Nanobody design against a predicted pPIWI-associating nuclease group 2 domain-containing protein

The surface this nanobody covers is made of strand, helix and loop, with exposed aromatic side chains and an acidic residue among them. It belongs to a predicted pPIWI-associating nuclease group 2 domain-containing protein from Alphaproteobacteria, and the sequence shown may be just one domain. All structures and binding effects here are computational predictions, with no experiment behind them.

Target: MATENQSRQRQIAEAVQAQEVTDTEAWSALDALSGNTVVDTVETFLEEIRIDGDAFSGPLTWYVLLRYGQGNVDQLNTSESFPGGFEGHFEDGRPVIDRMSVDVSSFYE

Starting nanobody: EVQLVESGGGLVQAGESLRLSCAASGSTSSIYVMGWYRQPPGKQREGVAAIFRRGKELYAESVKGRFAISKANAKNTVYLQMNSLRPEDTAVYYCKVDTIRGDYWGQGTQVTVSS

Modelled complex:
């Protein structure tokens, strides 16, 4: 049970890492922060991944590079991070990520 | 709609200072980044400095320690204090603001630094 749960949590984290960022719900919020936002990575928290039957969820941290420039001249960059989450389900024993969210409210404070 | 008016450019000698101003008017409550860009003669426009609504400041490496960006929220105005000016700082300087509805550019102000 514990070993199987840890294996499924790793499987979920790998599926989160494999997501195409621009296809996520989070992307529209991140893309709005700068003229050319790049997602460097997302951080998952293995022990915080919840599994309930075939459903799962967990927290994320988004690490992004905000780029403020015009065309190929881009000299103003900053690295930022924002909290978020994901939800998904198992389908035929494989994790499927249903949504990935981000909270960018701290940027607008 | 946001309109931007830059001022404060001019001709100065190397080592002198100038202060640019950019006043924003119109739908200014949605502005979340204000910044300065410059276009040197014969070159592409480049970033100089930006300030976030929350107060974080960004600088191009070539101007760190010499230029300072600031804002006056009550006036919707951003400033660029340019100290220790060099001939390579010669450019048209543009104000830009980023808003929820899109980005807006000023018309530009000429800064010329003679040796």
């Amino acid at each position: 049970m514990a070993t199987e749960n840890q294996s499924r949590q790793r499987q979920i984290a790998e599926a989160v890492q494999a997501q195409e960022v621009t296809d996520t719900e989070a992307w529209s919020a991140l893309d709005a922060l700068s003229g050319n936002t790049v997602v460097d990575t997302v951080e998952t928290f293995l022990e915080e991944i919840r599994i309930d039957g075939d459903a799962f969820s967990g927290p994320l941290t988004w690490y992004v590079l905000l780029r403020y420039g015009q065309g190929n001249v881009d000299q103003l960059n900053t690295s930022e991070s924002f909290p978020g989450g994901f939800e998904g389900h198992f389908e035929d024993g494989r994790p499927v990520i249903d949504r990935m969210s981000v909270d960018v409210s701290s940027f607008y404070e | 709609e946001v309109q931007l008016v830059e001022s404060g450019g001019g001709l100065v000698q190397a080592g002198e200072s100038l202060r640019l101003s950019c006043a924003a008017s119109g739908s200014t409550s949605s502005i979340y980044v204000m910044g300065w860009y410059r276009q040197p003669p014969g070159k592409q426009r480049e970033g100089v400095a930006a300030i976030f609504r929350r107060g974080k400041e960004l600088y191009a490496e070539s101007v760190k320690g010499r230029f300072a960006i600031s804002k006056a929220n009550a006036k919707n105005t951003v400033y660029l204090q340019m100290n220790s000016l060099r001939p390579e700082d010669t450019a048209v300087y543009y104000c830009k603001v980023d808003t929820i509805r899109g980005d807006y550019w000023g018309q530009g102000t000429q800064v010329t630094v003679s040796s």

Numbering runs sequentially along each chain and follows no antibody scheme. At the start, the binder's CDR1 meets target A32, Y68, F107 and Y108. CDR2 lies against target Y68, L76, T78 and F107, and its R54 and K56 form salt bridges with target E80. Mutations are always in the binder, and each design is compared with the baseline, the best design up to that point.

Design 1. Introduced into the starting nanobody, Y32F and D98Y produce a predicted gain in binding. In CDR1, F32 gives up the tyrosine's hydrogen bond to the target's A32 backbone, keeps target F107 and Y108, and adds L33. In CDR3, D98 only grazed target Y68, whereas Y98 rests against both Y68 and S34. Framework Y37 also engages target Y68 and Q70, while binder R54 loses its salt bridge. Better nonpolar packing is a plausible cause, though the two mutations cannot be separated. Both enter the baseline.

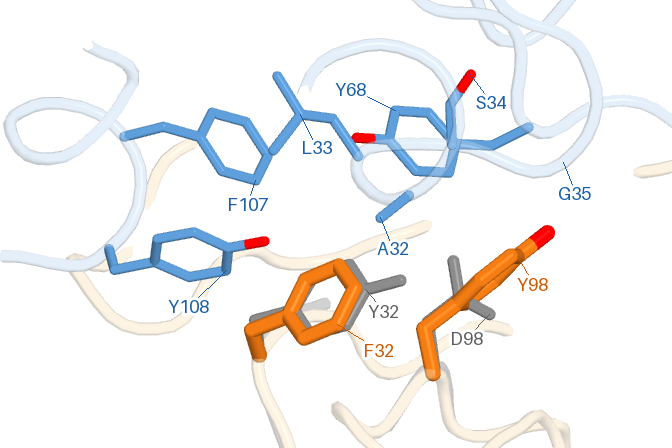
Y32F and D98Y near target A32, L33, S34, Y68, F107 and Y108, with old side chains in gray, new ones in orange and target residues in blue. Only one of the repeated predictions is pictured each time, with dashes for its possible hydrogen bonds; the text counts only contacts that most of the models share.

Design 2. K56G with K96L probably leaves the binder holding the target about as tightly, going by the prediction. Glycine in CDR2 removes the hydrogen bond to target T78, and leucine in CDR3 drops a faint contact with target Q70. Binder R54 regains its salt bridge to target E80, which may offset these losses. The baseline is unchanged.

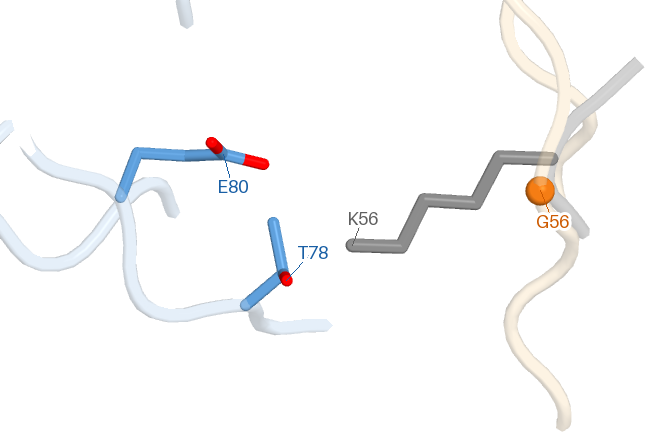
K56G beside target T78 and E80.

Design 3. F32Y with A50K: a far worse predicted binder. The model cannot place it reliably on the target, so there are no new contacts to read. Tyrosine at 32 was accommodated in the starting design, which casts suspicion on K50, a long, charged side chain where a CDR2 alanine just brushed target L76. That remains an inference, and neither mutation is kept.

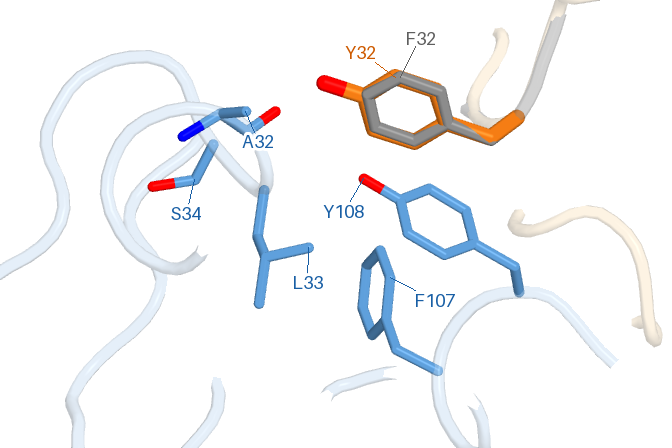
F32Y, with the variant laid onto the earlier design's pose, near target A32, L33, F107 and Y108.

Design 4. It would seem that F32K leaves predicted affinity lower. Lysine still lies against target F107 and Y108 but loses L33, and a restored salt bridge from binder R54 to target E80 does not make up the difference. A flexible, charged chain probably fills this hydrophobic patch less well than a flat ring. F32 stays.

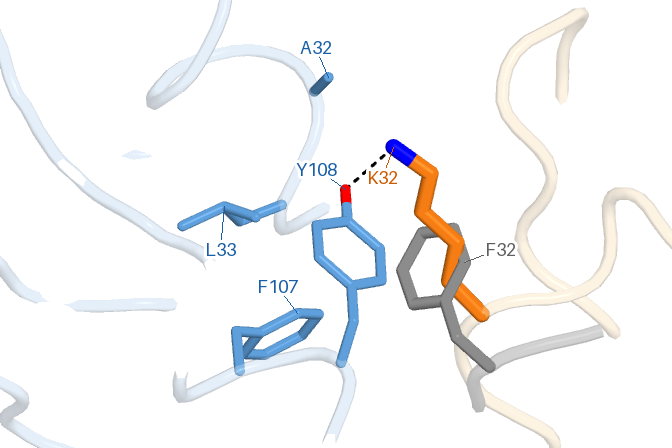
F32K among target A32, L33, F107 and Y108.

Design 5. Added to the baseline, D103E produces a gain in predicted binding. The CDR3 aspartate had no steady contact with the target, while glutamate, one methylene longer and with the same charge, just reaches target loop residues S34 and G35. Such light contact hardly explains the gain. E103 is carried forward.

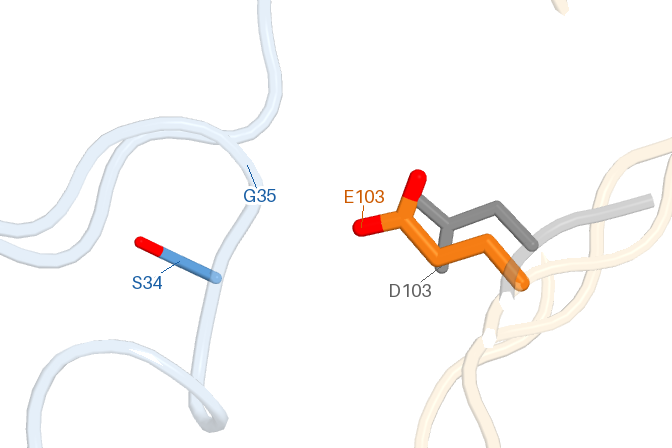
D103E near target S34 and G35.

Design 6. F52L probably leaves the binder gripping the target more tightly in the model. The CDR2 phenylalanine lay against target Y68, T78 and F107, and leucine keeps only F107. Nearby, binder R54 trades its contact with target E109 for the salt bridge to E80. A smaller hydrophobic side chain may let the surrounding residues settle better, even though it touches less itself. L52 joins the baseline.

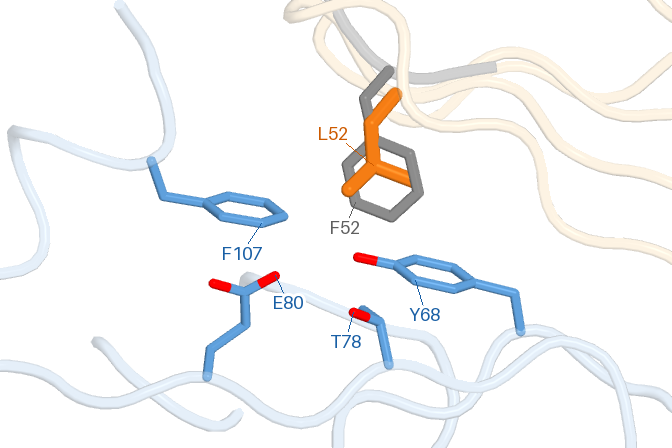
F52L with target Y68, T78, E80 and F107.

Design 7. F32M with L58V: a much worse binder by prediction. Methionine keeps target F107 and Y108 but misses L33, as lysine did. In CDR2, valine keeps target L76, N77 and T78 but loses Y68. Backbone hydrogen bonds from binder G47 and E61 to target N72 and Q75 also disappear, suggesting that the binder sits differently. The blame cannot be divided from this design alone, and both mutations are dropped.

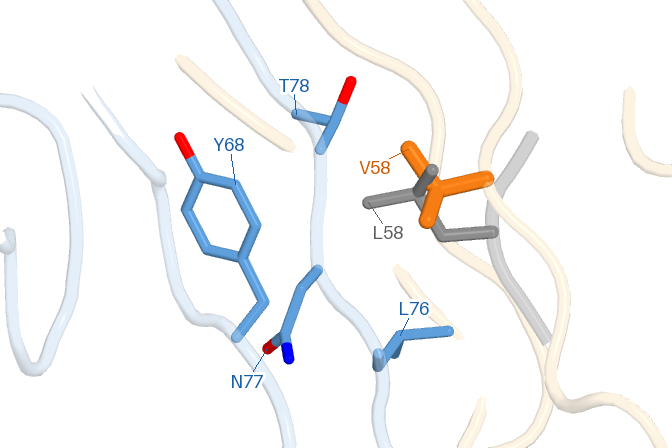
L58V against target Y68, L76, N77 and T78.

Design 8. Y98T appears to leave computed affinity lower. The tyrosine covered target S34, G35 and Y68, whereas threonine makes no lasting contact. Threonine retains a hydroxyl, so the likely need here is the reach and broad face of the ring. Y98 stays.

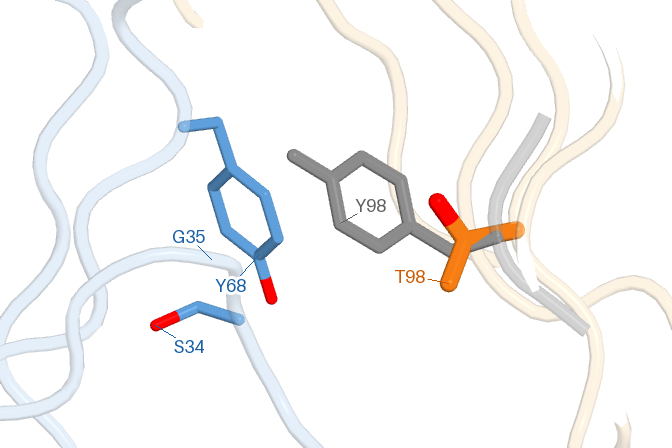
Y98T near target S34, G35 and Y68.

Design 9. Placed in the baseline, V33W and R54N produce a large predicted loss in binding. In CDR1, tryptophan meets target Y68 as valine did, gaining no new partner for its bulk. Asparagine loses the salt bridge to target E80 and only skims F107 and E109, although binder K56 now pairs with E80. Binder Y98 comes off target Y68, and the backbone bonds of binder G47 and E61 go too. Crowding at 33 and lost charge at 54 could each contribute. Neither is kept.

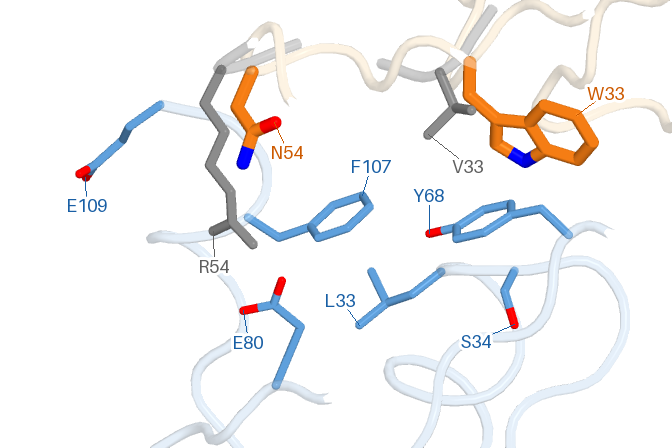
V33W and R54N near target L33, S34, Y68, E80, F107 and E109.

Design 10. V33E probably leaves the binder attached far less tightly, according to the prediction. Glutamate still lies on target Y68, but it sets a carboxylate against an aromatic ring, where shedding water is likely to be costly. Binder I100 loses target Y108, and the backbone bonds to target N72 and Q75 break. Taken with the tryptophan variant, this suggests that position 33 suits a compact nonpolar residue. V33 stays.

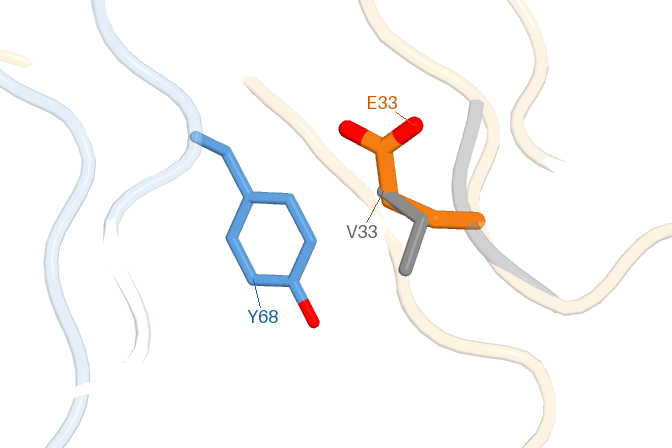
V33E beside target Y68.

Design 11. R54Q with K96G: a worse predicted binder. Glutamine exchanges the salt bridge to target E80 for hydrogen bonds to the backbone of target S106 and E109. Glycine removes the slight touch on target Q70, binder Y37 also leaves Q70, and the backbone bonds of binder G47 and E61 are lost. The new neutral bonds seem not to cover these losses, but either mutation could be responsible. The baseline stands.

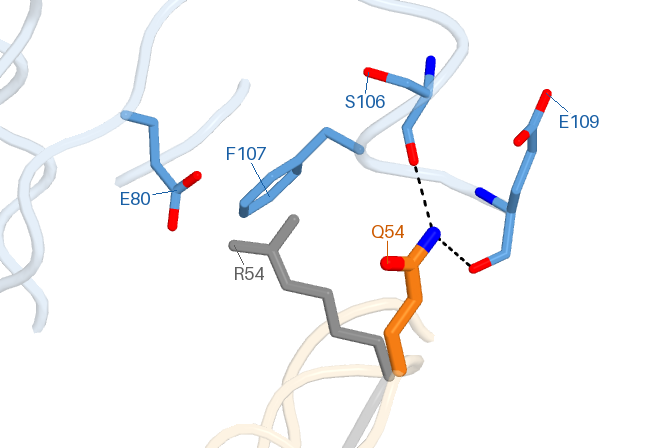
R54Q with target E80, S106, F107 and E109.

Design 12. It would seem that L58V alone leaves predicted affinity lower. Valine again holds target L76, N77 and T78 but falls short of Y68, and the backbone bonds to target N72 and Q75 vanish. A new salt bridge from binder K56 to target E80 does not rescue it. Leucine's extra length probably matters for spanning the strand and Y68. The loss is smaller than in design 7, which implies that F32M added to the damage there. L58 stays.

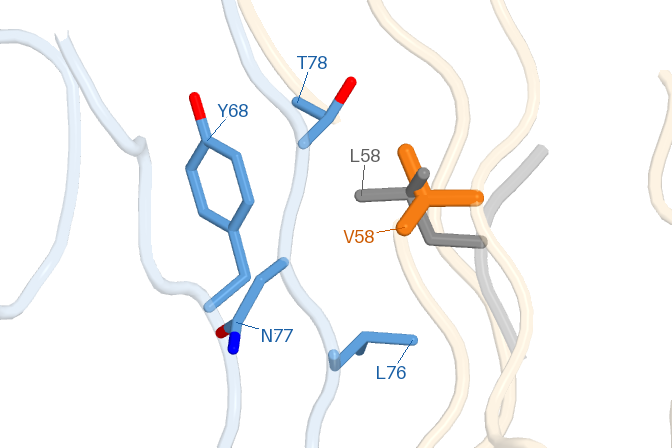
L58V next to target Y68, L76, N77 and T78.

Design 13. Introduced together, L58K and E103L produce a large loss in predicted binding. No dependable bound arrangement emerges. Lysine puts a charge where leucine lay across target Y68, L76, N77 and T78, and L103 removes the acid near target S34 and G35. Disruption of the broader contact at 58 is the likelier cause, though it is not isolated. Both are discarded.

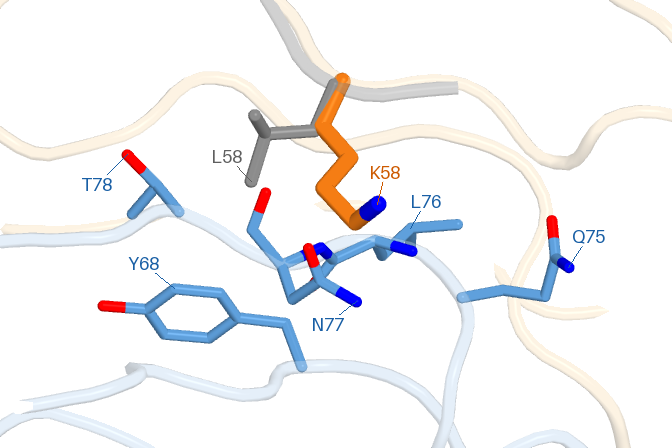
L58K, with the variant laid onto the earlier design's pose, near target Y68, L76, N77 and T78.

Design 14. R54Y with L58V probably leaves the binder bound less tightly in the model. Tyrosine replaces the salt bridge to target E80 with a hydrogen bond and leans on target F107. Valine again loses target Y68, and the backbone bonds of binder G47 and E61 go with it. The result resembles L58V alone, so Y54 offers no rescue and shows no clear cost of its own. Neither is carried forward.

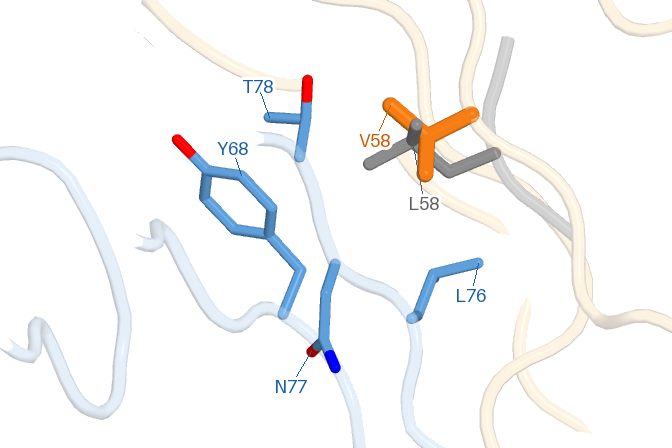
L58V alongside target Y68, L76, N77 and T78.

Design 15. A50E with Y98V: a far worse binder in the prediction. Valine, like threonine, loses the tyrosine's hold on target S34, G35 and Y68. Glutamate at 50 presses against target Y68, and binder L52 shifts from target F107 to Y68. The loss exceeds that of Y98T, which hints that a charge at 50 adds a penalty, although valine was not tested alone. The baseline is retained.

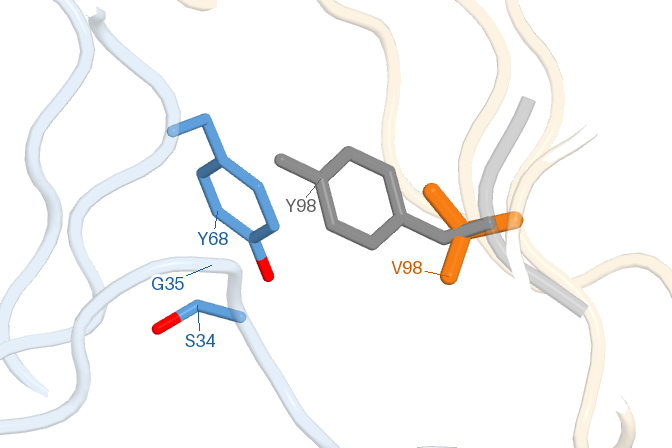
Y98V near target S34, G35 and Y68.

Design 16. R53K with I100R appears to leave predicted affinity higher. In CDR2, lysine keeps the hydrogen bond to the backbone of target Y108, while its packing moves from Y108 to E109. In CDR3, arginine lies against target Y108 as isoleucine did. Added positive charge may suit the target's acidic C-terminal end, and arginine can stack on aromatic rings, but the contacts change too little to settle the cause or credit either mutation. Both enter the baseline.

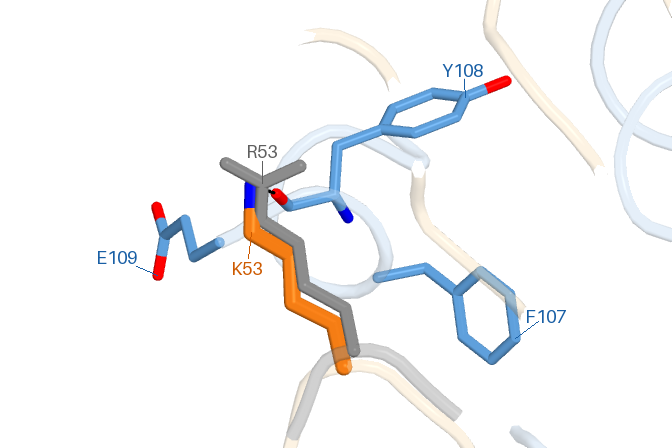
R53K beside target F107, Y108 and E109.

Design 17. Introduced into this baseline, L52W produces a large predicted loss in binding. Leucine touched only target F107, while tryptophan also reaches L66, Y68, T78 and E80. However, the framework stretch from binder R45 to G47 loses its hold on target G71 and N72, including the backbone hydrogen bonds. The large ring may wedge the binder away from that loop. L52 stays.

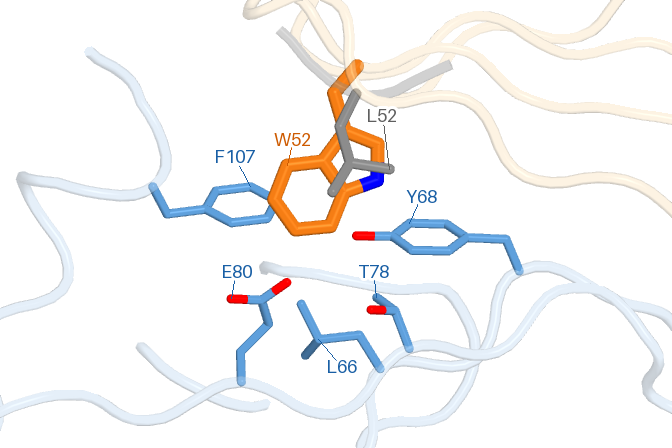
L52W among target L66, Y68, T78, E80 and F107.

Design 18. L52Y probably leaves the binder holding on far less tightly, as modelled. Tyrosine adds target Y68 to the F107 contact, and binder K56 gains a salt bridge to target E80, but the same framework contacts with target G71 and N72 are lost. Phenylalanine, tryptophan and tyrosine all fare worse than leucine here, which points to limited room for a ring. The mutation is dropped.

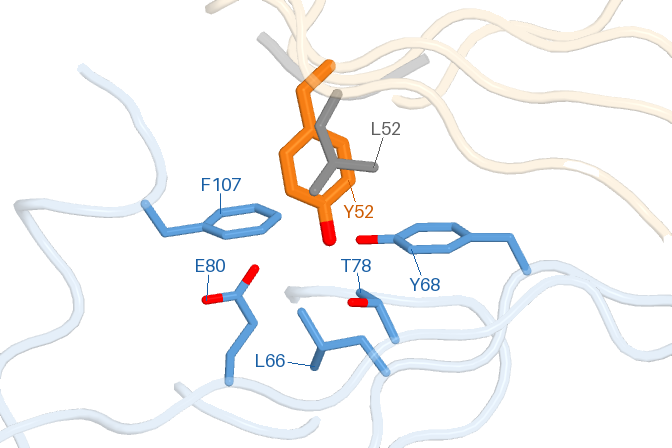
L52Y among target L66, Y68, T78, E80 and F107.

The best design overall is design 16, which carries Y32F, F52L, R53K, D98Y, I100R and D103E. It is predicted to bind far better than the starting nanobody, and its interface is modelled with confidence.

Final nanobody: EVQLVESGGGLVQAGESLRLSCAASGSTSSIFVMGWYRQPPGKQREGVAAILKRGKELYAESVKGRFAISKANAKNTVYLQMNSLRPEDTAVYYCKVYTRRGEYWGQGTQVTVSS

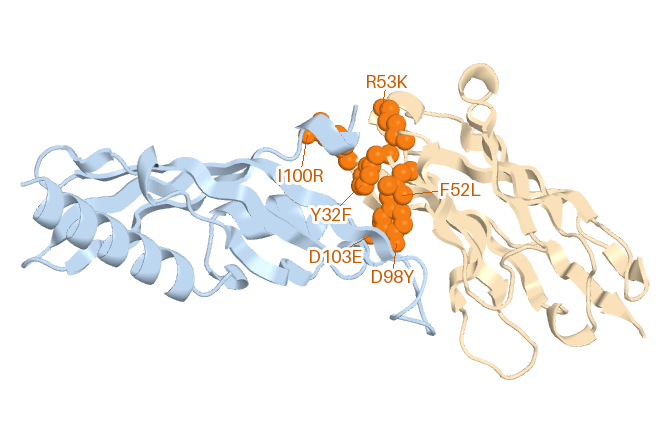
The whole final complex, with the target in pale blue, the binder in pale orange and side chains that differ from the start as orange spheres.

The predictions favor a binder that covers the target's aromatic residues with well-sized, largely nonpolar side chains. Target Y68 is the hub, met by binder V33, Y37, L58 and Y98. Position 33 does best with a compact hydrophobe, 58 with leucine's reach, and 98 with an aromatic ring that also covers target S34. At the patch of target L33, F107 and Y108, the preference is for phenylalanine at binder 32 and leucine at 52.

Around this core, the best design sets binder K53 and R100 by target Y108, R54 by E80 and K56 by T78, and has glutamate at 103. Of these, only E103 is supported by a mutation made alone. The framework also carries part of the interface, through backbone hydrogen bonds from binder R45, G47 and E61 to target G71, N72 and Q75, and many weaker designs lose some of these.

The predictions disfavor aromatic rings at binder 52, shorter side chains at 58 and 98, and charge at 32 or 33. Paired mutations also argue, less firmly, against charge at 50 or 58 and bulk at 33. An extra contact or salt bridge is not enough for a predicted gain when the framework loses its hold on the target loop.